# Design review: a minibinder against the Anaeromyxobacter DsbD N-terminal domain

The binder covered an exposed strand edge and the neighbouring loops, a surface of free backbone groups, rings and a few charged side chains. The target was the thiol:disulfide interchange protein DsbD N-terminal domain-containing protein from Anaeromyxobacter.

Target sequence: MIRVLSTLALLVFAPATRAADPAAEAAKSYRIETQGSTTELKAGGKGTLVLSIVPVEKVHVHPQAPLKITLEARGLTLEKTSLGHKDAVDPKAEGPRFEVPFVATAAGKQDATAKLDFFICSDQWCVKQTRDVTVAVNVK

Starting binder, 65 residues: QQQQQQQQQEEEMLREATREMRRRMENEEYEFAFEPPQGAPEEVVEELRRRFQEILDELFKERYQ

A model of the two together, with the target as the first chain:
């Protein structure tokens, strides 16, 4: 009679149960850091934007799923505005780090914005993330 | 007998999971979660989790080269 319950793997086919909330867990499983970015310099000066995705323990950015970072800035000339896996600096890190050179072209408070699309994964789930971050650069 | 029957059930579950993951990718539903079977031995759960991850990796490769 009860052997059917051991086959309830088929009933796990109904993943709408609330045993886990992968999207909520994924959203809390990493930080996006901009530390190391140049945030103050003279017009005509050179700087670097730094973006890092920093997962918590046992979580990683998926190395084969699509990763795309789109950068926009008005008073800064960025060396690249579209980044993928190949642009990461340290392939040994659990999460990718990106360093983008720029030249400050206009005085004033200039915002560099990034839209990040990537997959964050644990041993139990894998979820696409879309995040926006801004780095303020004061150009004198 | 039991071992053989359990193995067949596990293969069917993996086949169904693969079909569902593929359907989700085709429909841009980008949330994938492993659901361990209730009452299964820990060894079986670990094997199924590993197979789930392998299948997902292969599906990303197929779709995104």
């Amino acid at each position: 009679m009860i052997r059917v319950l051991s086959t309830l793997a088929l009933l796990v086919f109904a993943p709408a149960t609330r045993a886990a909330d992968p999207a909520a867990e994924a959203a809390k499983s990493y930080r996006i850091e901009t530390q190391g970015s140049t945030t103050e310099l003279k017009a005509g000066g050179k700087g670097t934007l730094v973006l890092s995705i920093v997962p918590v323990e046992k979580v990683h950015v998926h190395p084969q799923a699509p990763l795309k970072i789109t950068l926009e800035a008005r008073g800064l000339t960025l060396e690249k505005t579209s980044l993928g896996h190949k642009d990461a600096v340290d392939p040994k890190a659990e999460g990718p780090r990106f360093e983008v050179p720029f030249v400050a072209t206009a005085a004033g408070k200039q915002d560099a914005t990034a839209k990040l699309d990537f997959f964050i994964c644990s041993d139990q789930w894998c979820v696409k993330q879309t995040r926006d971050v801004t780095v303020a650069v004061n150009v004198k | 007998q039991q071992q053989q029957q359990q193995q067949q059930q596990e293969e069917e579950m993996l086949r169904e999971a693969t079909r569902e993951m593929r359907r989700r990718m085709e429909n841009e539903e980008y949330e994938f979660a492993f659901e361990p079977p209730q009452g299964a031995p820990e060894e079986v759960v670990e094997e199924l989790r590993r197979r789930f991850q392998e299948i997902l990796d292969e599906l990303f490769k197929e779709r995104y080269q």

All structures and outcomes here were predicted by computation, and none was measured.

At the start, binder Y30, F32 and F34 formed backbone hydrogen bonds with target K128, C126 and Q124, respectively. Along the binder's second helix, R49 and Q53 met target D123, D57 hydrogen-bonded to target H62, and F60 sat among target H62, A65, P66 and F119. Each mutant was built on the current lead, and its mutations were kept only if the prediction improved.

1. Our model suggested that R24L, F34S, E35W and K61T severely hindered recognition of the target. Binder loop residue F34 had rested on target Q124, and helix residue K61 on target Q64. The mutant could not be placed reliably. Shortening both side chains may have removed useful packing, though no mutation was isolated.

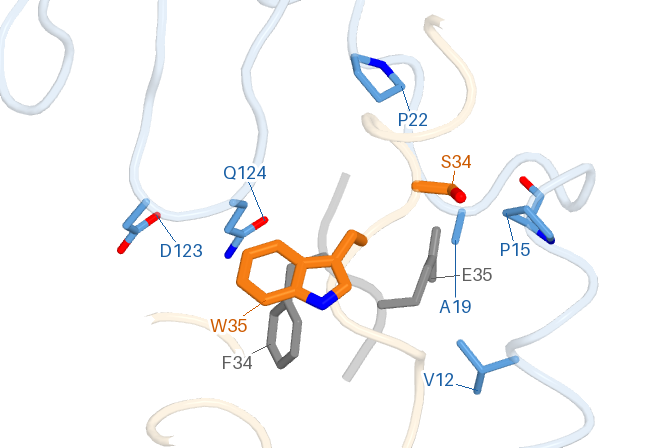
E35W and F34S overlaid on the earlier pose near target P22, D123 and Q124, with old side chains gray, new ones orange and target residues blue. These views use one predicted model apiece and draw its polar contacts as dashes; a bond that most other predictions lack is treated as absent in the text.

2. M13T and D57S: predicted binding improved over the starting design. Binder position 13, in the first helix, made no steady contact, while serine 57 kept the hydrogen bond to target H62 and binder F60 gained contact with target Q64. A small, neutral partner may suit this histidine better than a carboxylate, which is costly to desolvate. This mutant became the current lead.

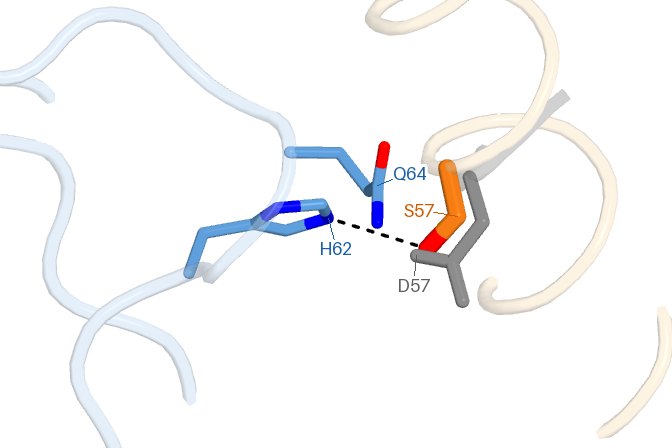
D57S beside target H62 and Q64.

3. As a result of M25F and E31V, much predicted affinity was lost. Binder strand position 31 traded target P22 for V127, while position 25 stayed off the interface. The binder shifted and its S57 lost the bond to target H62. A bulky ring in the first helix may have disturbed the binder's own packing.

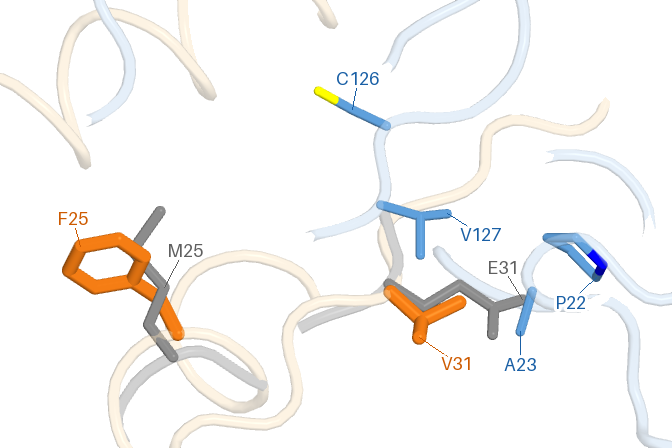
E31V and M25F with target P22 and V127, the old binder overlaid on the new pose.

4. Our model suggested that E31V and Q53S left recognition about the same. Valine again met target V127. Binder Q53 had hydrogen-bonded to the backbone of target S122 and D123, whereas the shorter serine made no lasting contact. Either those bonds mattered little or the valine made up for them.

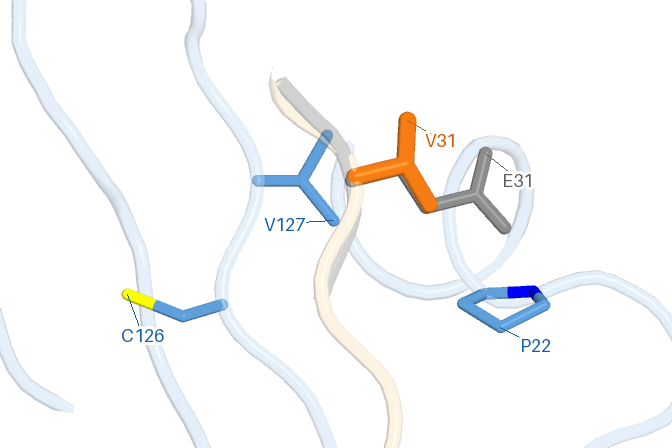
E31V near target P22 and V127, the old binder overlaid on the new pose.

5. F34Q and E42M: predicted binding deteriorated sharply versus the current lead. Glutamine 34 only grazed target Q124, losing the backbone bond, and the shifted binder also lost its bond to target H62. Position 42 made no steady contact, so the likelier cause was the missing ring, which may have steadied the strand pairing.

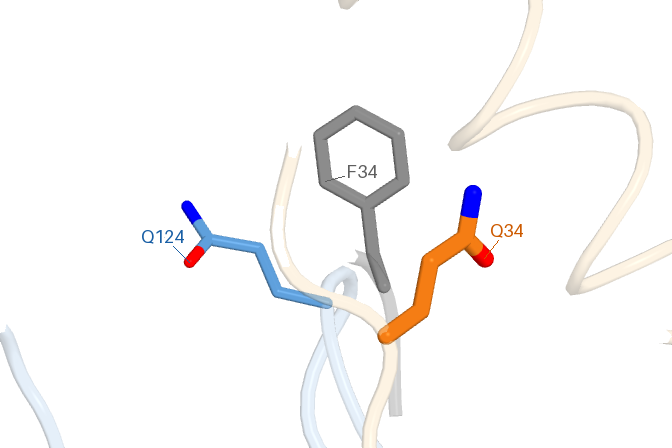
F34Q beside target Q124, the old binder overlaid on the new pose.

6. As a result of E42R and R49I, expected affinity fell steeply, and no dependable pose emerged. Binder R49 had lain against target D123. Isoleucine lacks the reach and positive charge that plausibly suit an aspartate, although the charge reversal at binder position 42 may also have contributed.

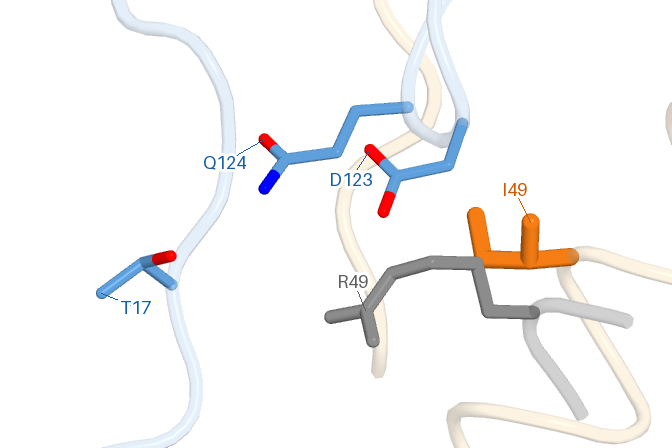
R49I overlaid on the earlier pose near target D123 and Q124.

7. Our model suggested that E54K and S57D hindered recognition. The restored aspartate still bonded to target H62, and binder position 54 had no steady partner before or after. The contacts did not explain the decline, though it agreed with the preference for serine suggested by mutant 2.

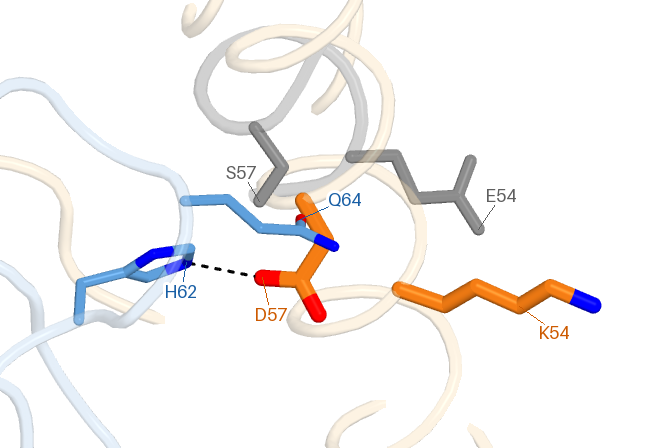
S57D and E54K near target H62 and Q64.

8. Y30F, A33H, Q53L and F60M: modelled binding deteriorated greatly. Methionine 60 kept target A65 and F119 but lost H62, Q64 and P66, suggesting that a flexible chain filled this site less well than a ring. Leucine 53 gave up the hydrogen bonds to the target backbone, and the binder moved. Phenylalanine 30 preserved its contacts, while histidine 33 added target Q124 and W125.

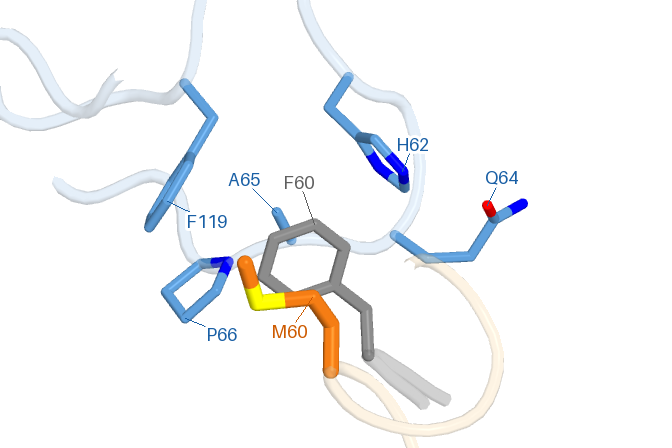
F60M among target H62, Q64, A65, P66 and F119.

9. As a result of Y30F, F32W, E35Y and Q53R, predicted affinity was essentially neither gained nor lost. Tryptophan 32 reached target F119 as binder position 30 left it, tyrosine 35 met target A19, and arginine 53 formed a salt bridge with target D123. Binder S57 lost its bond to target H62, so gains and losses may have cancelled.

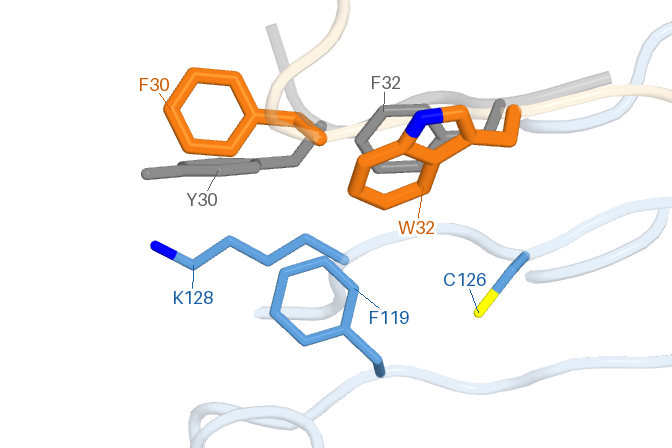
Y30F and F32W beside target F119, C126 and K128.

10. Our model suggested that Y30W and P36Y strongly hindered recognition, leaving the binder's placement uncertain. Binder Y30 had fitted against target F119 and K128, while P36 only brushed target A16 and T17. Tryptophan may have been too bulky, or removing proline may have loosened the loop.

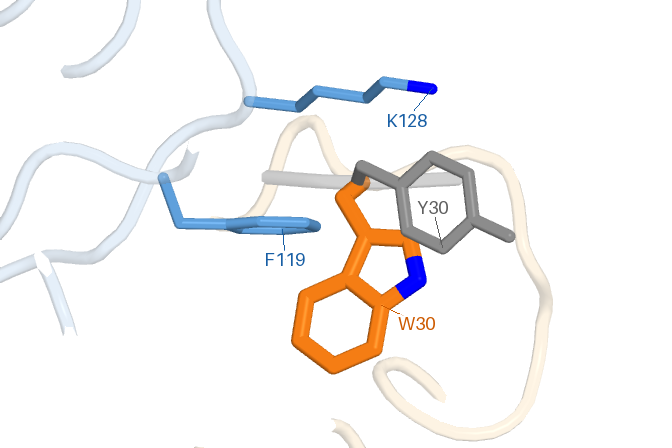
Y30W overlaid on the earlier pose beside target F119 and K128.

11. Y30F, P36Q, R49Q and Q53S: predicted binding fell far below the current lead, with no trustworthy pose. Y30F and Q53S had each appeared in a neutral mutant. Suspicion therefore fell on the loss of the binder's loop proline, or of its arginine beside target D123.

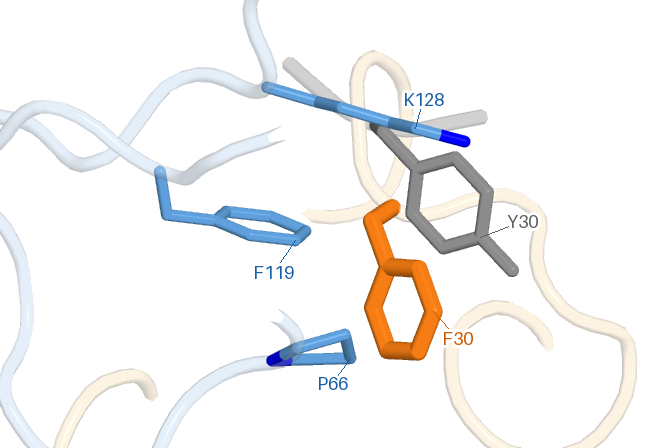
Y30F near target P66, F119 and K128.

12. As a result of P36Q, E42L, F60Y and Y64I, computed affinity dropped heavily. Binder positions 60 and 64 both lost target P66, and the bond to target H62 disappeared as the binder shifted. New backbone bonds from the binder's loop to target P15 and T17 apparently could not offset the altered helix packing.

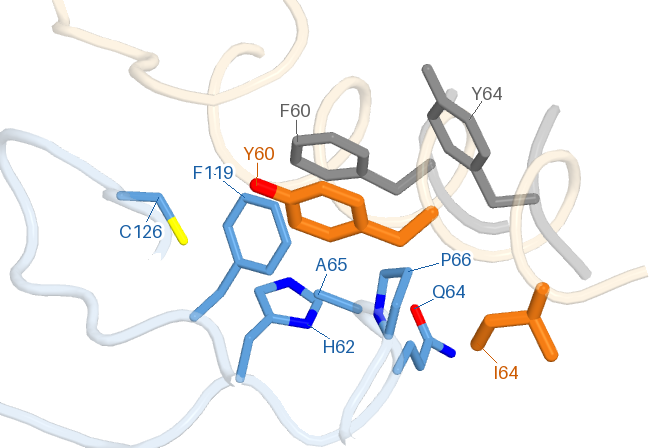
F60Y and Y64I near target Q64, P66 and F119, the old binder overlaid on the new pose.

13. Our model suggested that A33M and F60T hindered recognition. Methionine 33 stayed on target P22, but threonine 60 held only target P66 and F119, giving up H62, Q64 and A65. The small side chain probably underfilled the site, although contacts along the binder's strand also changed.

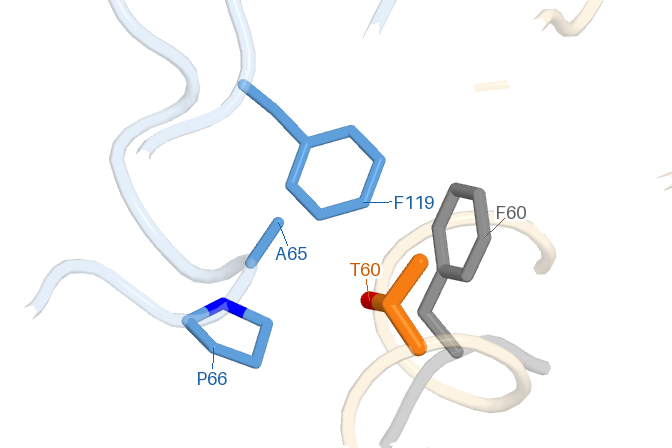
F60T near target A65, P66 and F119, the old binder overlaid on the new pose.

14. Y30I, F32N, P36Q and E42R: predicted binding deteriorated severely, and no clear arrangement was found. The rings of binder Y30 and F32 had covered target F119, K128 and C126. Removing both may have left the strand pairing without hydrophobic support.

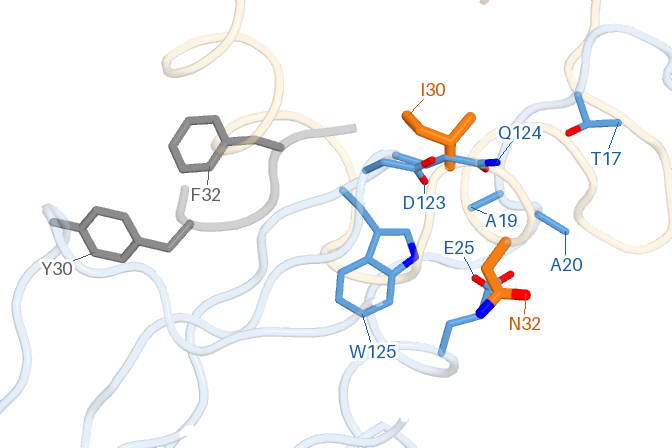
Y30I and F32N overlaid on the earlier pose, with target D123, Q124 and W125.

15. As a result of F32L and R49M, much of the expected affinity was lost, along with any reliable pose. Binder F32 had contacted target C126, and binder R49 target D123. Hydrophobic character alone seemed insufficient at one or both positions.

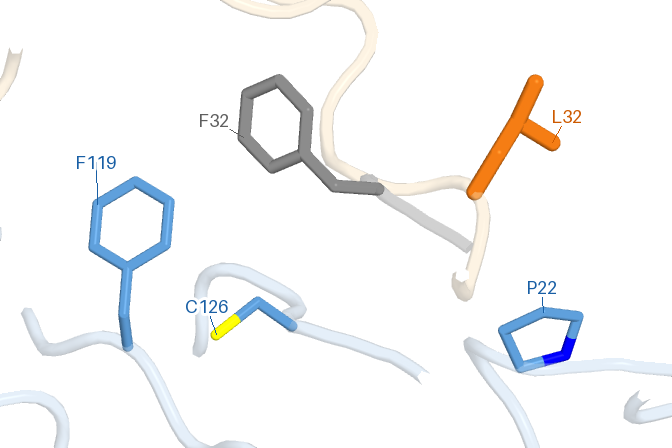
F32L overlaid on the earlier pose near target P22, F119 and C126.

16. Our model suggested that Y30I and F60Y greatly hindered recognition. Isoleucine 30 kept the backbone bond to target K128 but lost target F119. Tyrosine 60 lost target P66, and binder S57 switched from target H62 to Q64. As in mutant 12, the added hydroxyl may have unsettled the helix.

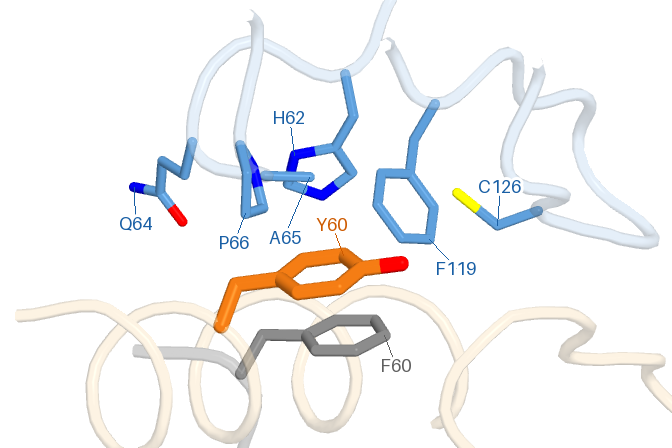
F60Y among target H62, Q64, P66 and F119, the old binder overlaid on the new pose.

17. F32G, A33N, S57N and F60Q: modelled binding deteriorated drastically, with no credible placement. The binder lost the rings facing target C126 and F119, and glycine generally destabilizes strands. Its strand and helix contacts were probably weakened together.

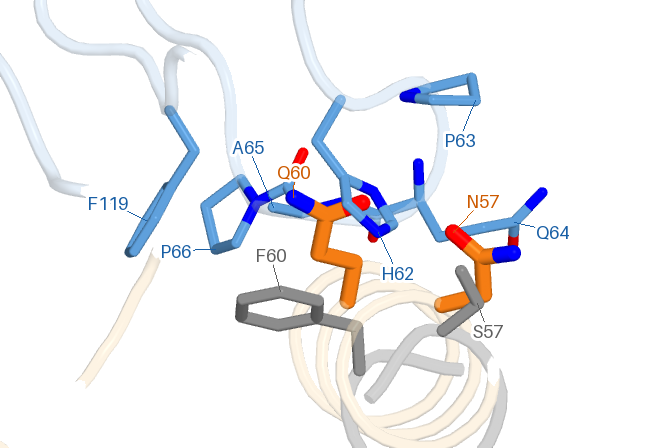
F60Q and S57N overlaid on the earlier pose near target H62, Q64 and F119.

18. As a result of Y30M, R49L, F52Q and F60R, predicted affinity dropped sharply, and the pose was unresolved. Arginine 60 would bring charge to the largely nonpolar site by target F119, while leucine 49 removed it beside target D123. Binder F52 had scarcely reached target Q124 but may have supported the binder's fold.

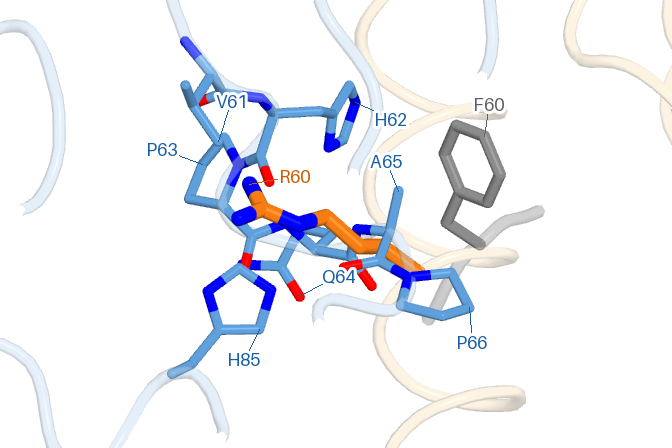
F60R overlaid on the earlier pose near target H62, A65 and P66.

19. Our model suggested that E31V, Q53Y, R63Y and Y64F enhanced recognition, and all four were kept. Tyrosine 53 replaced the bonds to target S122 and D123 with one to target H60, and lay against target H60, H62, C121 and C126. Valine 31 met target V127, phenylalanine 64 stayed on target P66, and position 63 made no steady contact. Tyrosine's pairing of ring and hydroxyl at 53 was a plausible cause, but it was not isolated.

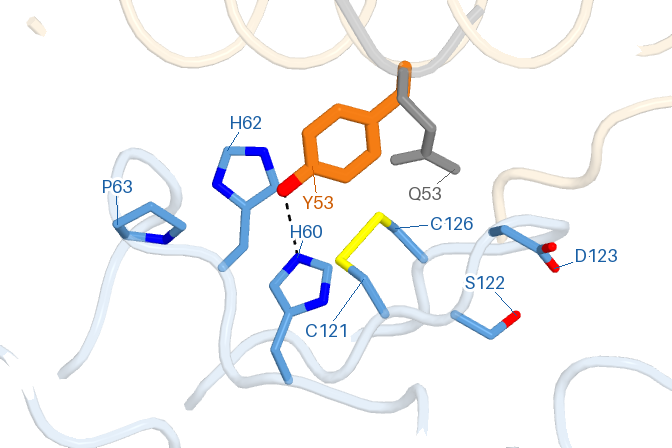
Q53Y among target H60, H62, C121 and C126.

Mutant 19 was the best design overall, predicted to bind far better than the start. It carried M13T, E31V, Q53Y, D57S, R63Y and Y64F.

Final binder: QQQQQQQQQEEETLREATREMRRRMENEEYVFAFEPPQGAPEEVVEELRRRFYEILSELFKEYFQ

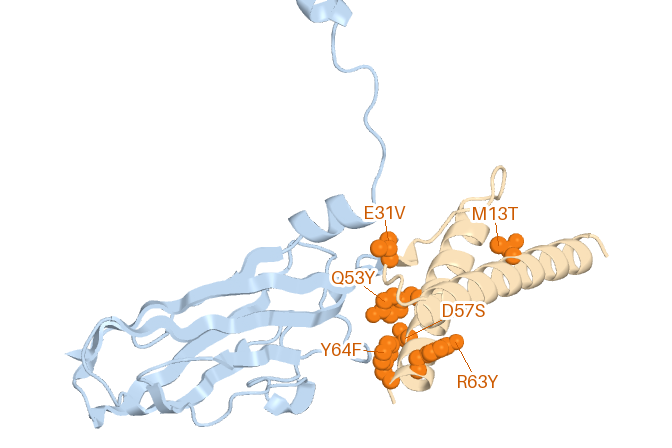
The final complex, with the target pale blue, the binder pale orange and side chains that differ from the start as orange spheres.

The predictions favored a binder that paired its backbone with target Q124, C126 and K128 and carried aromatic residues at 30, 32 and 34. Between these, binder V31 and A33 offered compact nonpolar contacts to target V127 and P22. On the helix, they favored arginine 49 beside target D123, tyrosine 53 against the target's histidines and cysteines, a small neutral hydrogen-bonding residue at 57, phenylalanine 60 against target F119, and a ring at 64 over target P66.

They disfavored nonaromatic residues at binder 30, 32 or 34, tryptophan at 30, and every tested replacement of binder P36, R49 or F60, even F60Y. Because mutations always came in groups, these preferences remained inferences. Extra contacts at the edges were not enough to improve the prediction when the central packing was disturbed.